# Reshaping a nanobody against an archaeal THAP4-like barrel

The surface covered by this nanobody is a stretch of beta strands, rich in aromatic and aliphatic side chains and bordered by loops and a short helix. It belongs to an archaeal THAP4-like heme-binding beta-barrel domain-containing protein. None of these binders was made or tested; all structures and binding effects are predictions.

Target sequence: MPSDSPLDAWKFLVGEWRGTSEGQFGEKGEIENVAVFSLEPSERFLMAVGEAWCEGRMLNKSVSLMFYDRGEGKMKRKTFFSYGFVNQEIEYARTADEVRFEITMEPLPKEFAGTRWRSFLRRISDVEIATGLETAGPDGAFKPYGETILTKRA

Starting nanobody: QVQLVESGGGLVQAGDSLRVSCAGSGFTFSLYEMGWFRQAPGKEREFVASIDIDGTTNYADSVRGRFTISRDNAESMMYLQMNSLKPEDTAVYYCAARFVRFVFYGKGNKLAYWGQGTQVTVSS

Folding the sequences together gives this model.
């Protein structure tokens, strides 16, 4: 039987992806963003290790699992950061080439009380993806908070 | 409303020591990487020192061995102990805070908050 899992659309991610950005806090060179995706044997969890590097120093690290929750009918992602934070992401919208998540931060920092956070993951091609964030204050209007492009390493 | 307020600047003589302080408010201080930058007249702002949430420090070569960064999370304070001051250390010193909840640094991300600065002047 053909698979009907929305996760199947994202299995092209397996491999290593890279993108760069400018340094803003003590970093003298470009920041390199690295993501390594893998698919565990059951193919129900897409795992990722994310890192940011500058001049040989690792700035941060995360580990995530993306999966389809059949009980709720939604794509979900959980991300554990090296600083001890956890983000929970639950799909609120999906197309053939994009999934959008509402983010729950655990713990929620006090300064973020009353704010909402969203992310997206977008396929531009089989070797180029975009990911980014949006945030909304008490007025409920979401504004972009950032976007990065990652390219699959050959 | 994140606020970072520097204090402790002043006029000192070469060879003297001085400690500048940064008070943080409006955010969960212990969850932020903290840093010091400085800007001398007619020059670009430059990195001085940083301290991560696990206590890991980093220093610009020009100050390594003379300056010591520290933090007190219980009081939401960061400090820069400046020893063996030189006239070239004269600058406005800025406190900065960075919170990284998302693994990727992207264009348009707000990566740092900045204080107003405190003047340090070292006379020969």

Numbering is sequential along each chain, and every change was made to the binder.

Step 1. I53Y/V103H left predicted affinity about where it started and was not kept. In CDR2, Tyr53 preserved the contact with the target's Tyr83 and added a hydrogen bond to its Ser82. In CDR3, His103 gave up valine's contact with the target's Phe81, so gain and loss may have cancelled.

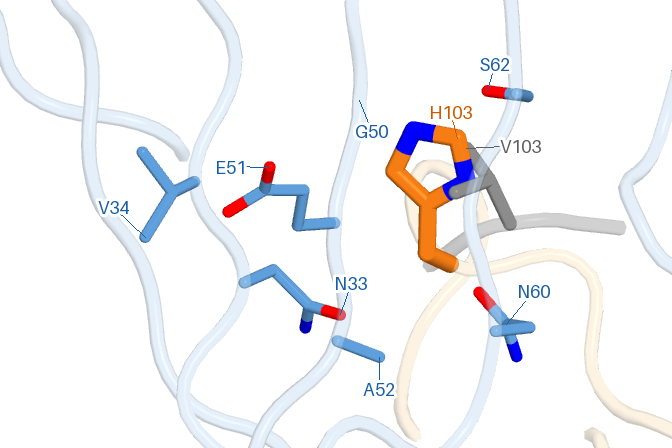
V103H near the target's Asn60 and Ser62, with the old side chain gray, the new one orange and target residues blue. In every panel, a dashed line is a polar contact in that particular model; the text goes by what most predictions agree on, which may be fewer bonds.

Step 2. F27Y/Y105R, modelled next, appeared to leave binding unaffected and was set aside. In CDR1, Tyr27 lay against the target's Glu111, as phenylalanine had. In CDR3, Arg105 kept tyrosine's contacts and added a salt bridge to the target's Glu27, plus hydrogen bonds. The cost of shedding water may have offset these.

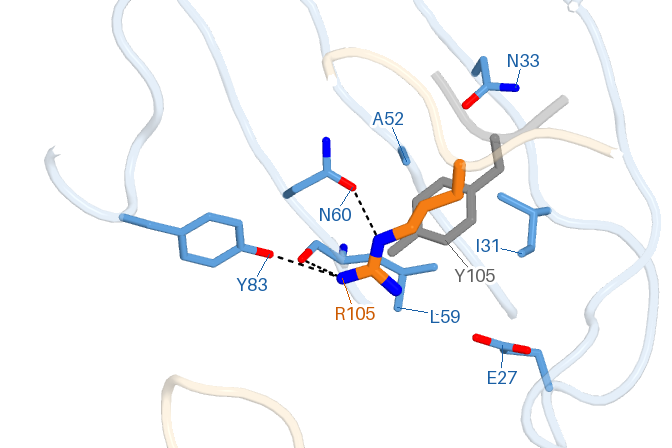
Y105R among the target's Glu27, Ile31, Asn60 and Tyr83.

Step 3. Judged against the starting design, T28R/V103S brought no real difference in predicted binding and was dropped. Arg28 lost threonine's side-chain hydrogen bond to the target's Glu111, Ser103 moved from the target's Phe81 to its Glu51, and the binder shifted. Neither original side chain seemed essential here.

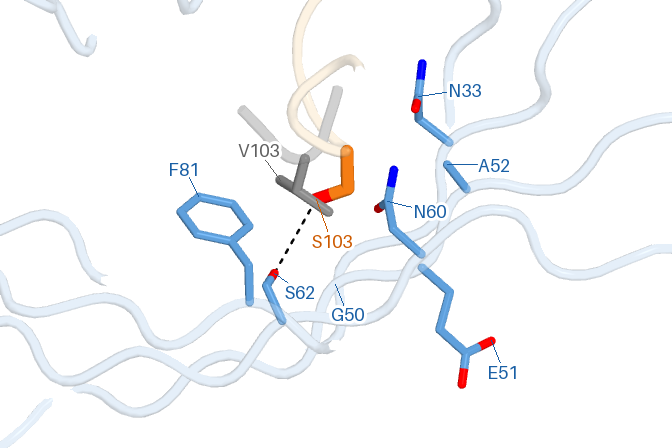
V103S with the target's Glu51 and Phe81.

Step 4. For this binder, L31M/M34N in CDR1 helped predicted binding, giving a new best design so far. Leu31 had touched the target's Phe85; the longer, flexible methionine also reached its Pro107 and Pro109. Position 34 only grazed the target either way. Fuller nonpolar contact is a plausible cause, though neither change was tried alone.

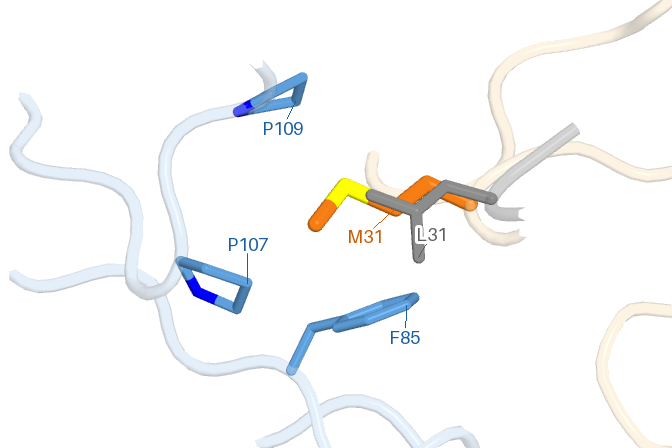
L31M beside the target's Phe85, Pro107 and Pro109.

Step 5. With F99W/N109Y in CDR3, computed affinity declined, and the pair was discarded. Trp99 added the target's Phe85 to its contacts, while Tyr109 traded a backbone hydrogen bond to the target's Gln24 for contact with its Gly146. The binder's Phe102 and Phe104 each lost a contact, suggesting that the larger rings disturbed the loop.

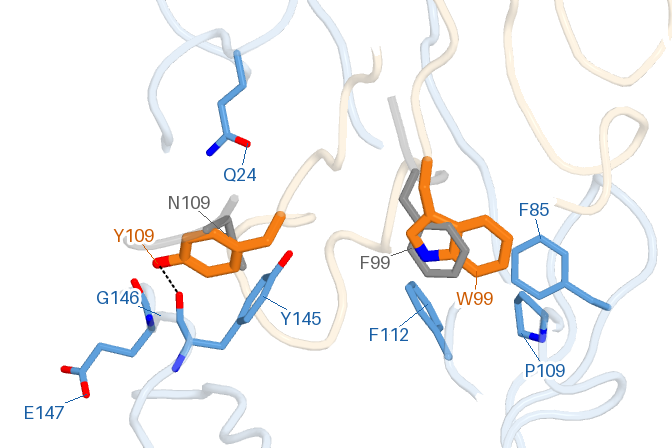
N109Y and F99W with the target's Gln24, Phe85, Phe112 and Tyr145.

Step 6. Modelling I53L/N58W/R101G/N109I indicated enhanced binding, and all were carried forward. Leu53 stayed on the target's Tyr83 and Phe85, Trp58 offered its Arg57 a broad aromatic face, and Ile109 added contact with its Gly146. Gly101 surrendered arginine's extensive network, keeping only a backbone hydrogen bond to the target's Asn87. That network was evidently dispensable in this combination, but no single change can take the credit.

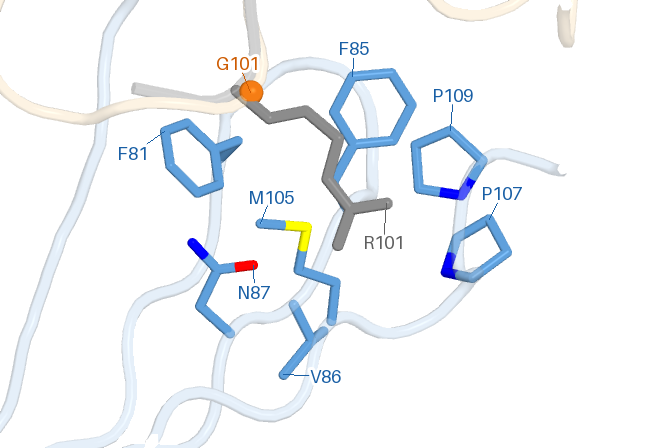
R101G near the target's Phe81, Phe85, Asn87 and Met105.

Step 7. Against the best design so far, F102V/Y113A diminished predicted binding and was not kept. The binder's Phe102 had nestled among the target's Met105, Phe112, Trp117, Leu133 and Tyr145; valine reached only Leu133. Since the binder's Tyr113 had made little contact, an underfilled hydrophobic pocket is the likelier explanation.

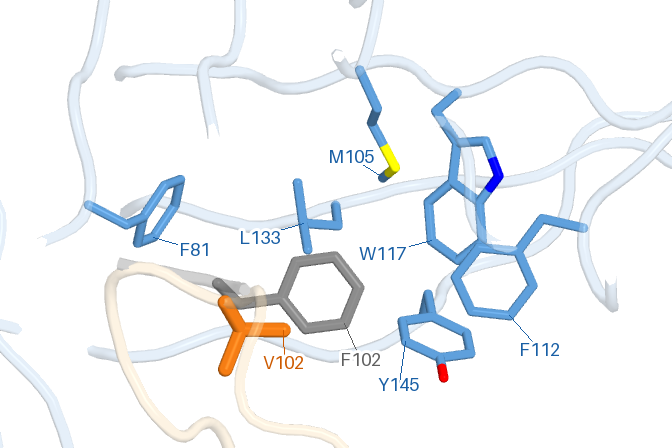
F102V among the target's Phe112, Trp117, Leu133 and Tyr145.

Step 8. R98I/I109L badly hindered binding in the model and was rejected. Ile98 still touched the target's Phe25 but could not replace arginine's salt bridge to its Glu27. Leu109 lost the backbone hydrogen bond to the target's Gln24 and the contact with its Gly146. The binder shifted, and either change could be responsible.

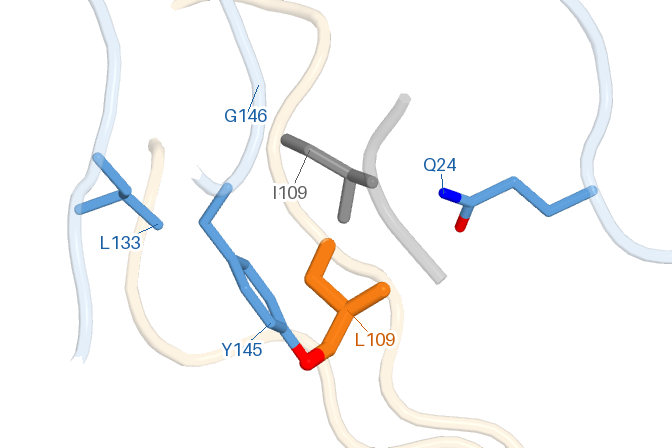
I109L near the target's Gln24, Tyr145 and Gly146.

Step 9. For T56V/K110E, predicted affinity improved, making this the best design so far. Position 56 in CDR2 had no lasting target contact before or after. Glu110 kept lysine's backbone hydrogen bond to the target's Tyr145 and also hydrogen-bonded to the backbone of its Gln24 and Phe25. A carboxylate suits backbone NH groups, which may have outweighed repulsion from the target's nearby Glu27.

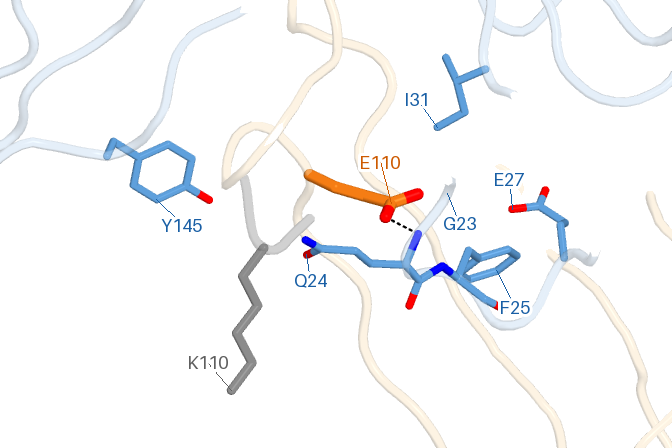
K110E with the target's Gln24, Phe25, Glu27 and Tyr145.

Step 10. L53F/F104L appeared to impair modelled binding severely and was dropped. The binder's Phe104 had rested on the target's strands at Asn33, Ala35, Thr131 and Leu150. In a shifted pose, the smaller leucine lay by the target's Arg77 and Thr79 instead, while Phe53 lost the target's Phe85. The ring at 104 may anchor CDR3.

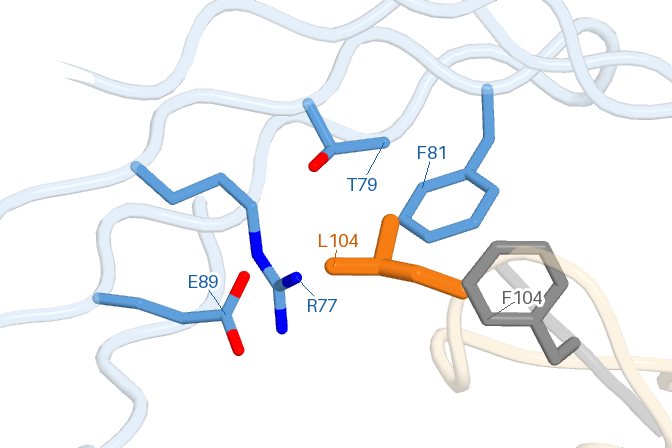
F104L near the target's Arg77 and Thr79, with the old binder laid onto the new pose.

Step 11. Compared with the best design so far, G101A/K107R greatly reduced predicted binding and was discarded. Ala101 gained contact with the target's Phe85, but Arg107 lost lysine's backbone pairing with its Glu147, and the binder moved. The contacts do not show why such modest changes cost so much.

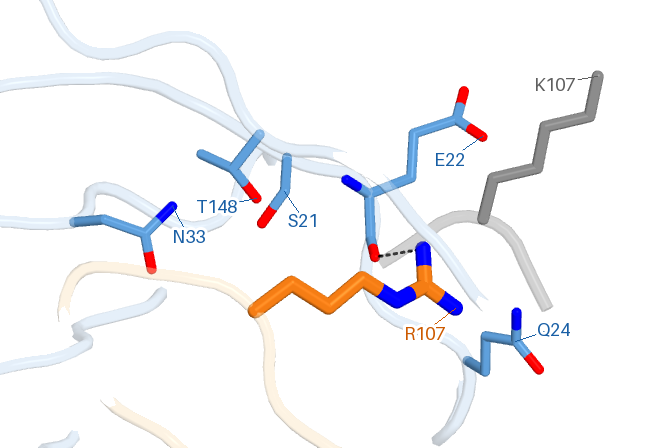
K107R near the target's Ser21, Asn33 and Thr148, with the old binder laid onto the new pose.

Step 12. G26L/T28N in CDR1 hindered predicted binding and was set aside. Thr28 had touched the target's Pro109 and hydrogen-bonded with its Lys110 and Glu111; Asn28 and Leu26 merely brushed Glu111. Because arginine at 28 had been tolerated earlier, the loss of glycine's flexibility may also have mattered.

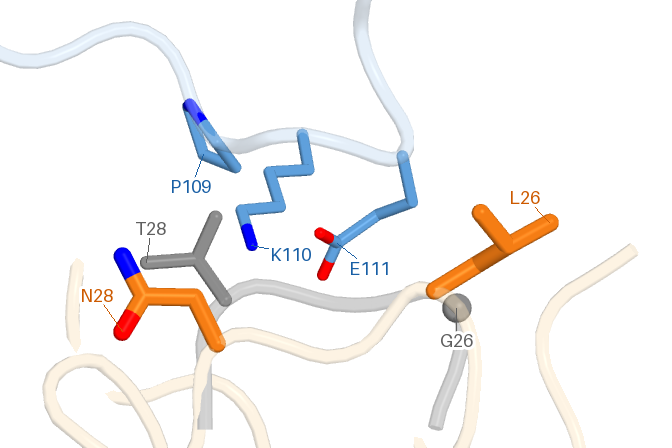
T28N and G26L beside the target's Pro109, Lys110 and Glu111.

Step 13. With M31G/E110L, computed affinity fell steeply, and the pair was rejected. Gly31 had no side chain to cover the target's Phe85, Pro107 and Pro109, and nonpolar Leu110 lost glutamate's hydrogen bonds to the target's Gln24 and Phe25. Releasing both patches together probably explains why the binder shifted.

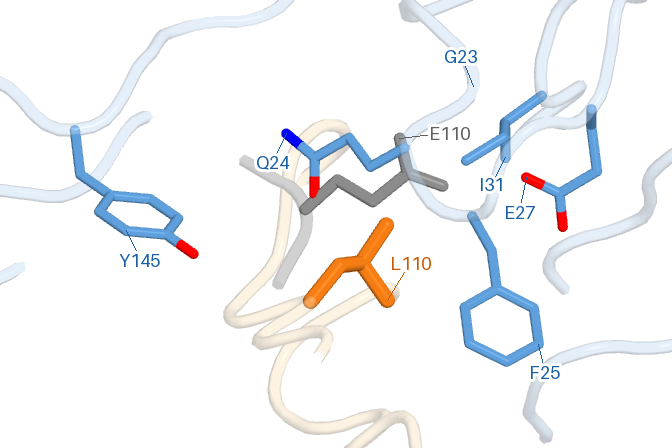
E110L near the target's Gln24, Phe25 and Tyr145.

Step 14. F99W/V103F seemed to weaken binding in the model and was not kept. Trp99 again reached the target's Phe85, while Phe103 exchanged the target's Phe81 for its Ser62. Both designs with Trp99 fared worse, hinting that the larger ring fits poorly, although it was never tried alone.

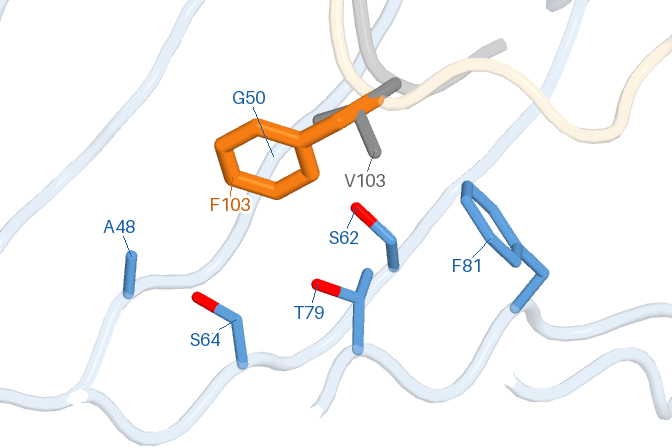
V103F with the target's Ser62, Thr79 and Phe81.

Step 15. Relative to the best design so far, L53V/R98K/I109L/E110M gave much weaker predicted binding and was dropped. Lys98 preserved the salt bridge to the target's Glu27. However, Val53 lost the target's Phe85, Leu109 left its Gly146 and Glu147, and Met110 lacked glutamate's hydrogen bonds to its backbone. The pose shifted, so keeping the charge at 98 was apparently not enough.

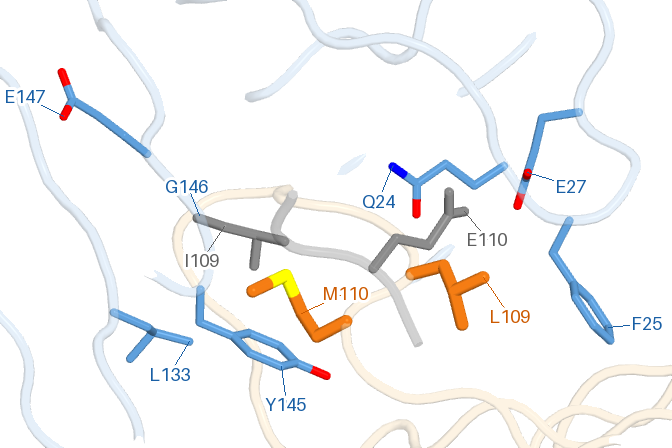
E110M and I109L near the target's Gln24, Phe25, Tyr145 and Glu147.

Step 16. For this binder, E33I/D54E/G101F/Y105F sharply hindered predicted binding and was discarded. Ile33 made little contact, Glu54 stayed on the target's Tyr83, and Phe101 filled space by its Phe81 and Phe85. As the binder shifted, Phe105, lacking tyrosine's hydroxyl, lost the hydrogen bond to the target's Asn60 and moved to its Ala35, Phe37 and Leu150. Added bulk and lost polarity may both have contributed.

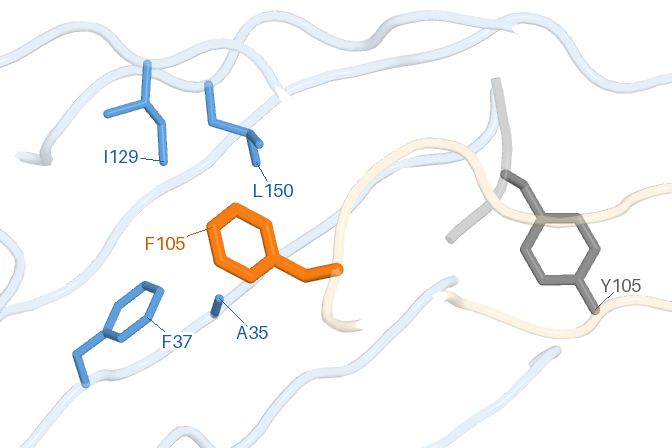
Y105F by the target's Ala35, Phe37 and Leu150, with the old binder laid onto the new pose.

Step 17. G106L/L111I in CDR3 brought a large decline in predicted affinity and was rejected. Leu106 pressed against the target's Leu133 and its strand from Gly146 to Thr148, which glycine had hardly touched. Ile111 swapped the target's Phe112 for its Tyr145. The loop may need glycine's small size or flexibility more than extra contact.

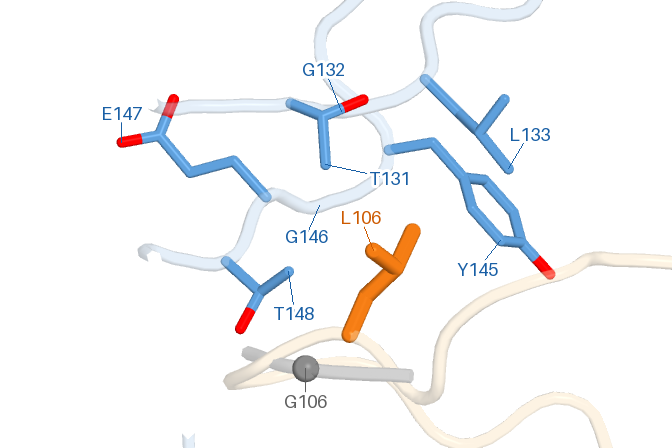
G106L against the target's Leu133, Gly146, Glu147 and Thr148.

Step 18. L53T/V100P appeared to impair modelled binding heavily and was not kept. The smaller, polar Thr53 lost the target's Phe85. Pro100 retained valine's contacts with the target's Asn60 and Tyr83, but the binder's Val103 lost the target's Thr79, perhaps because proline constrained CDR3.

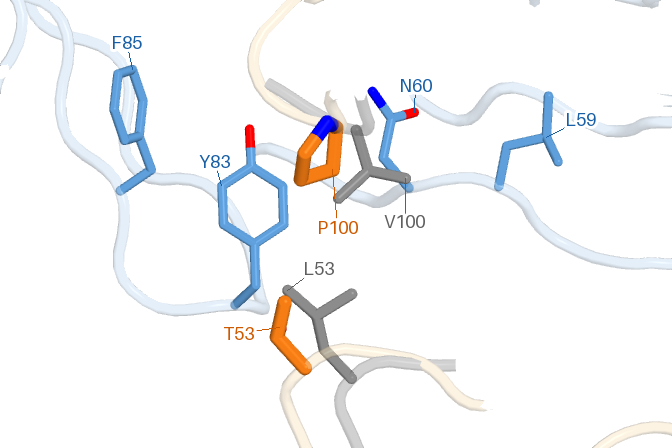
V100P and L53T with the target's Asn60, Tyr83 and Phe85.

The best design overall came from step 9 and carried L31M/M34N/I53L/T56V/N58W/R101G/N109I/K110E. It was predicted to bind far better than the start, with a confidently modelled interface.

Final sequence: QVQLVESGGGLVQAGDSLRVSCAGSGFTFSMYENGWFRQAPGKEREFVASIDLDGVTWYADSVRGRFTISRDNAESMMYLQMNSLKPEDTAVYYCAARFVGFVFYGKGIELAYWGQGTQVTVSS

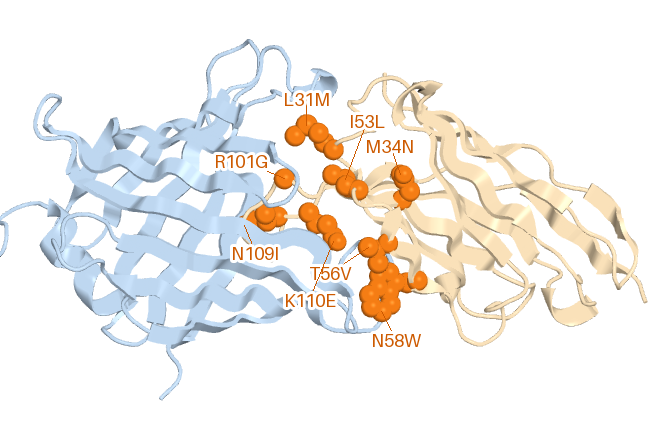
The final complex, with the target pale blue, the binder pale orange and side chains that differ from the start as orange spheres.

On this target, the predictions favor a CDR3 that lays aromatic rings on the barrel's strands: binder Phe102 against the target's Trp117, Leu133 and Tyr145, and Phe104 against its Ala35 and Leu150. Position 105 seems to need a long side chain that can hydrogen-bond to the target's Asn60, as tyrosine and arginine did. Around the edges, the models favor binder Arg98 pairing with the target's Glu27, Glu110 meeting the backbone of its Gln24 and Phe25, Met31 covering its Phe85 and neighbouring prolines, and Leu53 spanning its Tyr83 and Phe85.

The predictions argue against shrinking the rings at binder positions 102 and 104, replacing the glycines at 26, 101 and 106, or introducing Trp99, Pro100, Leu109 or a nonpolar residue at 110. Because changes always came in groups, each preference is an inference, and added contacts alone were a poor guide to predicted binding.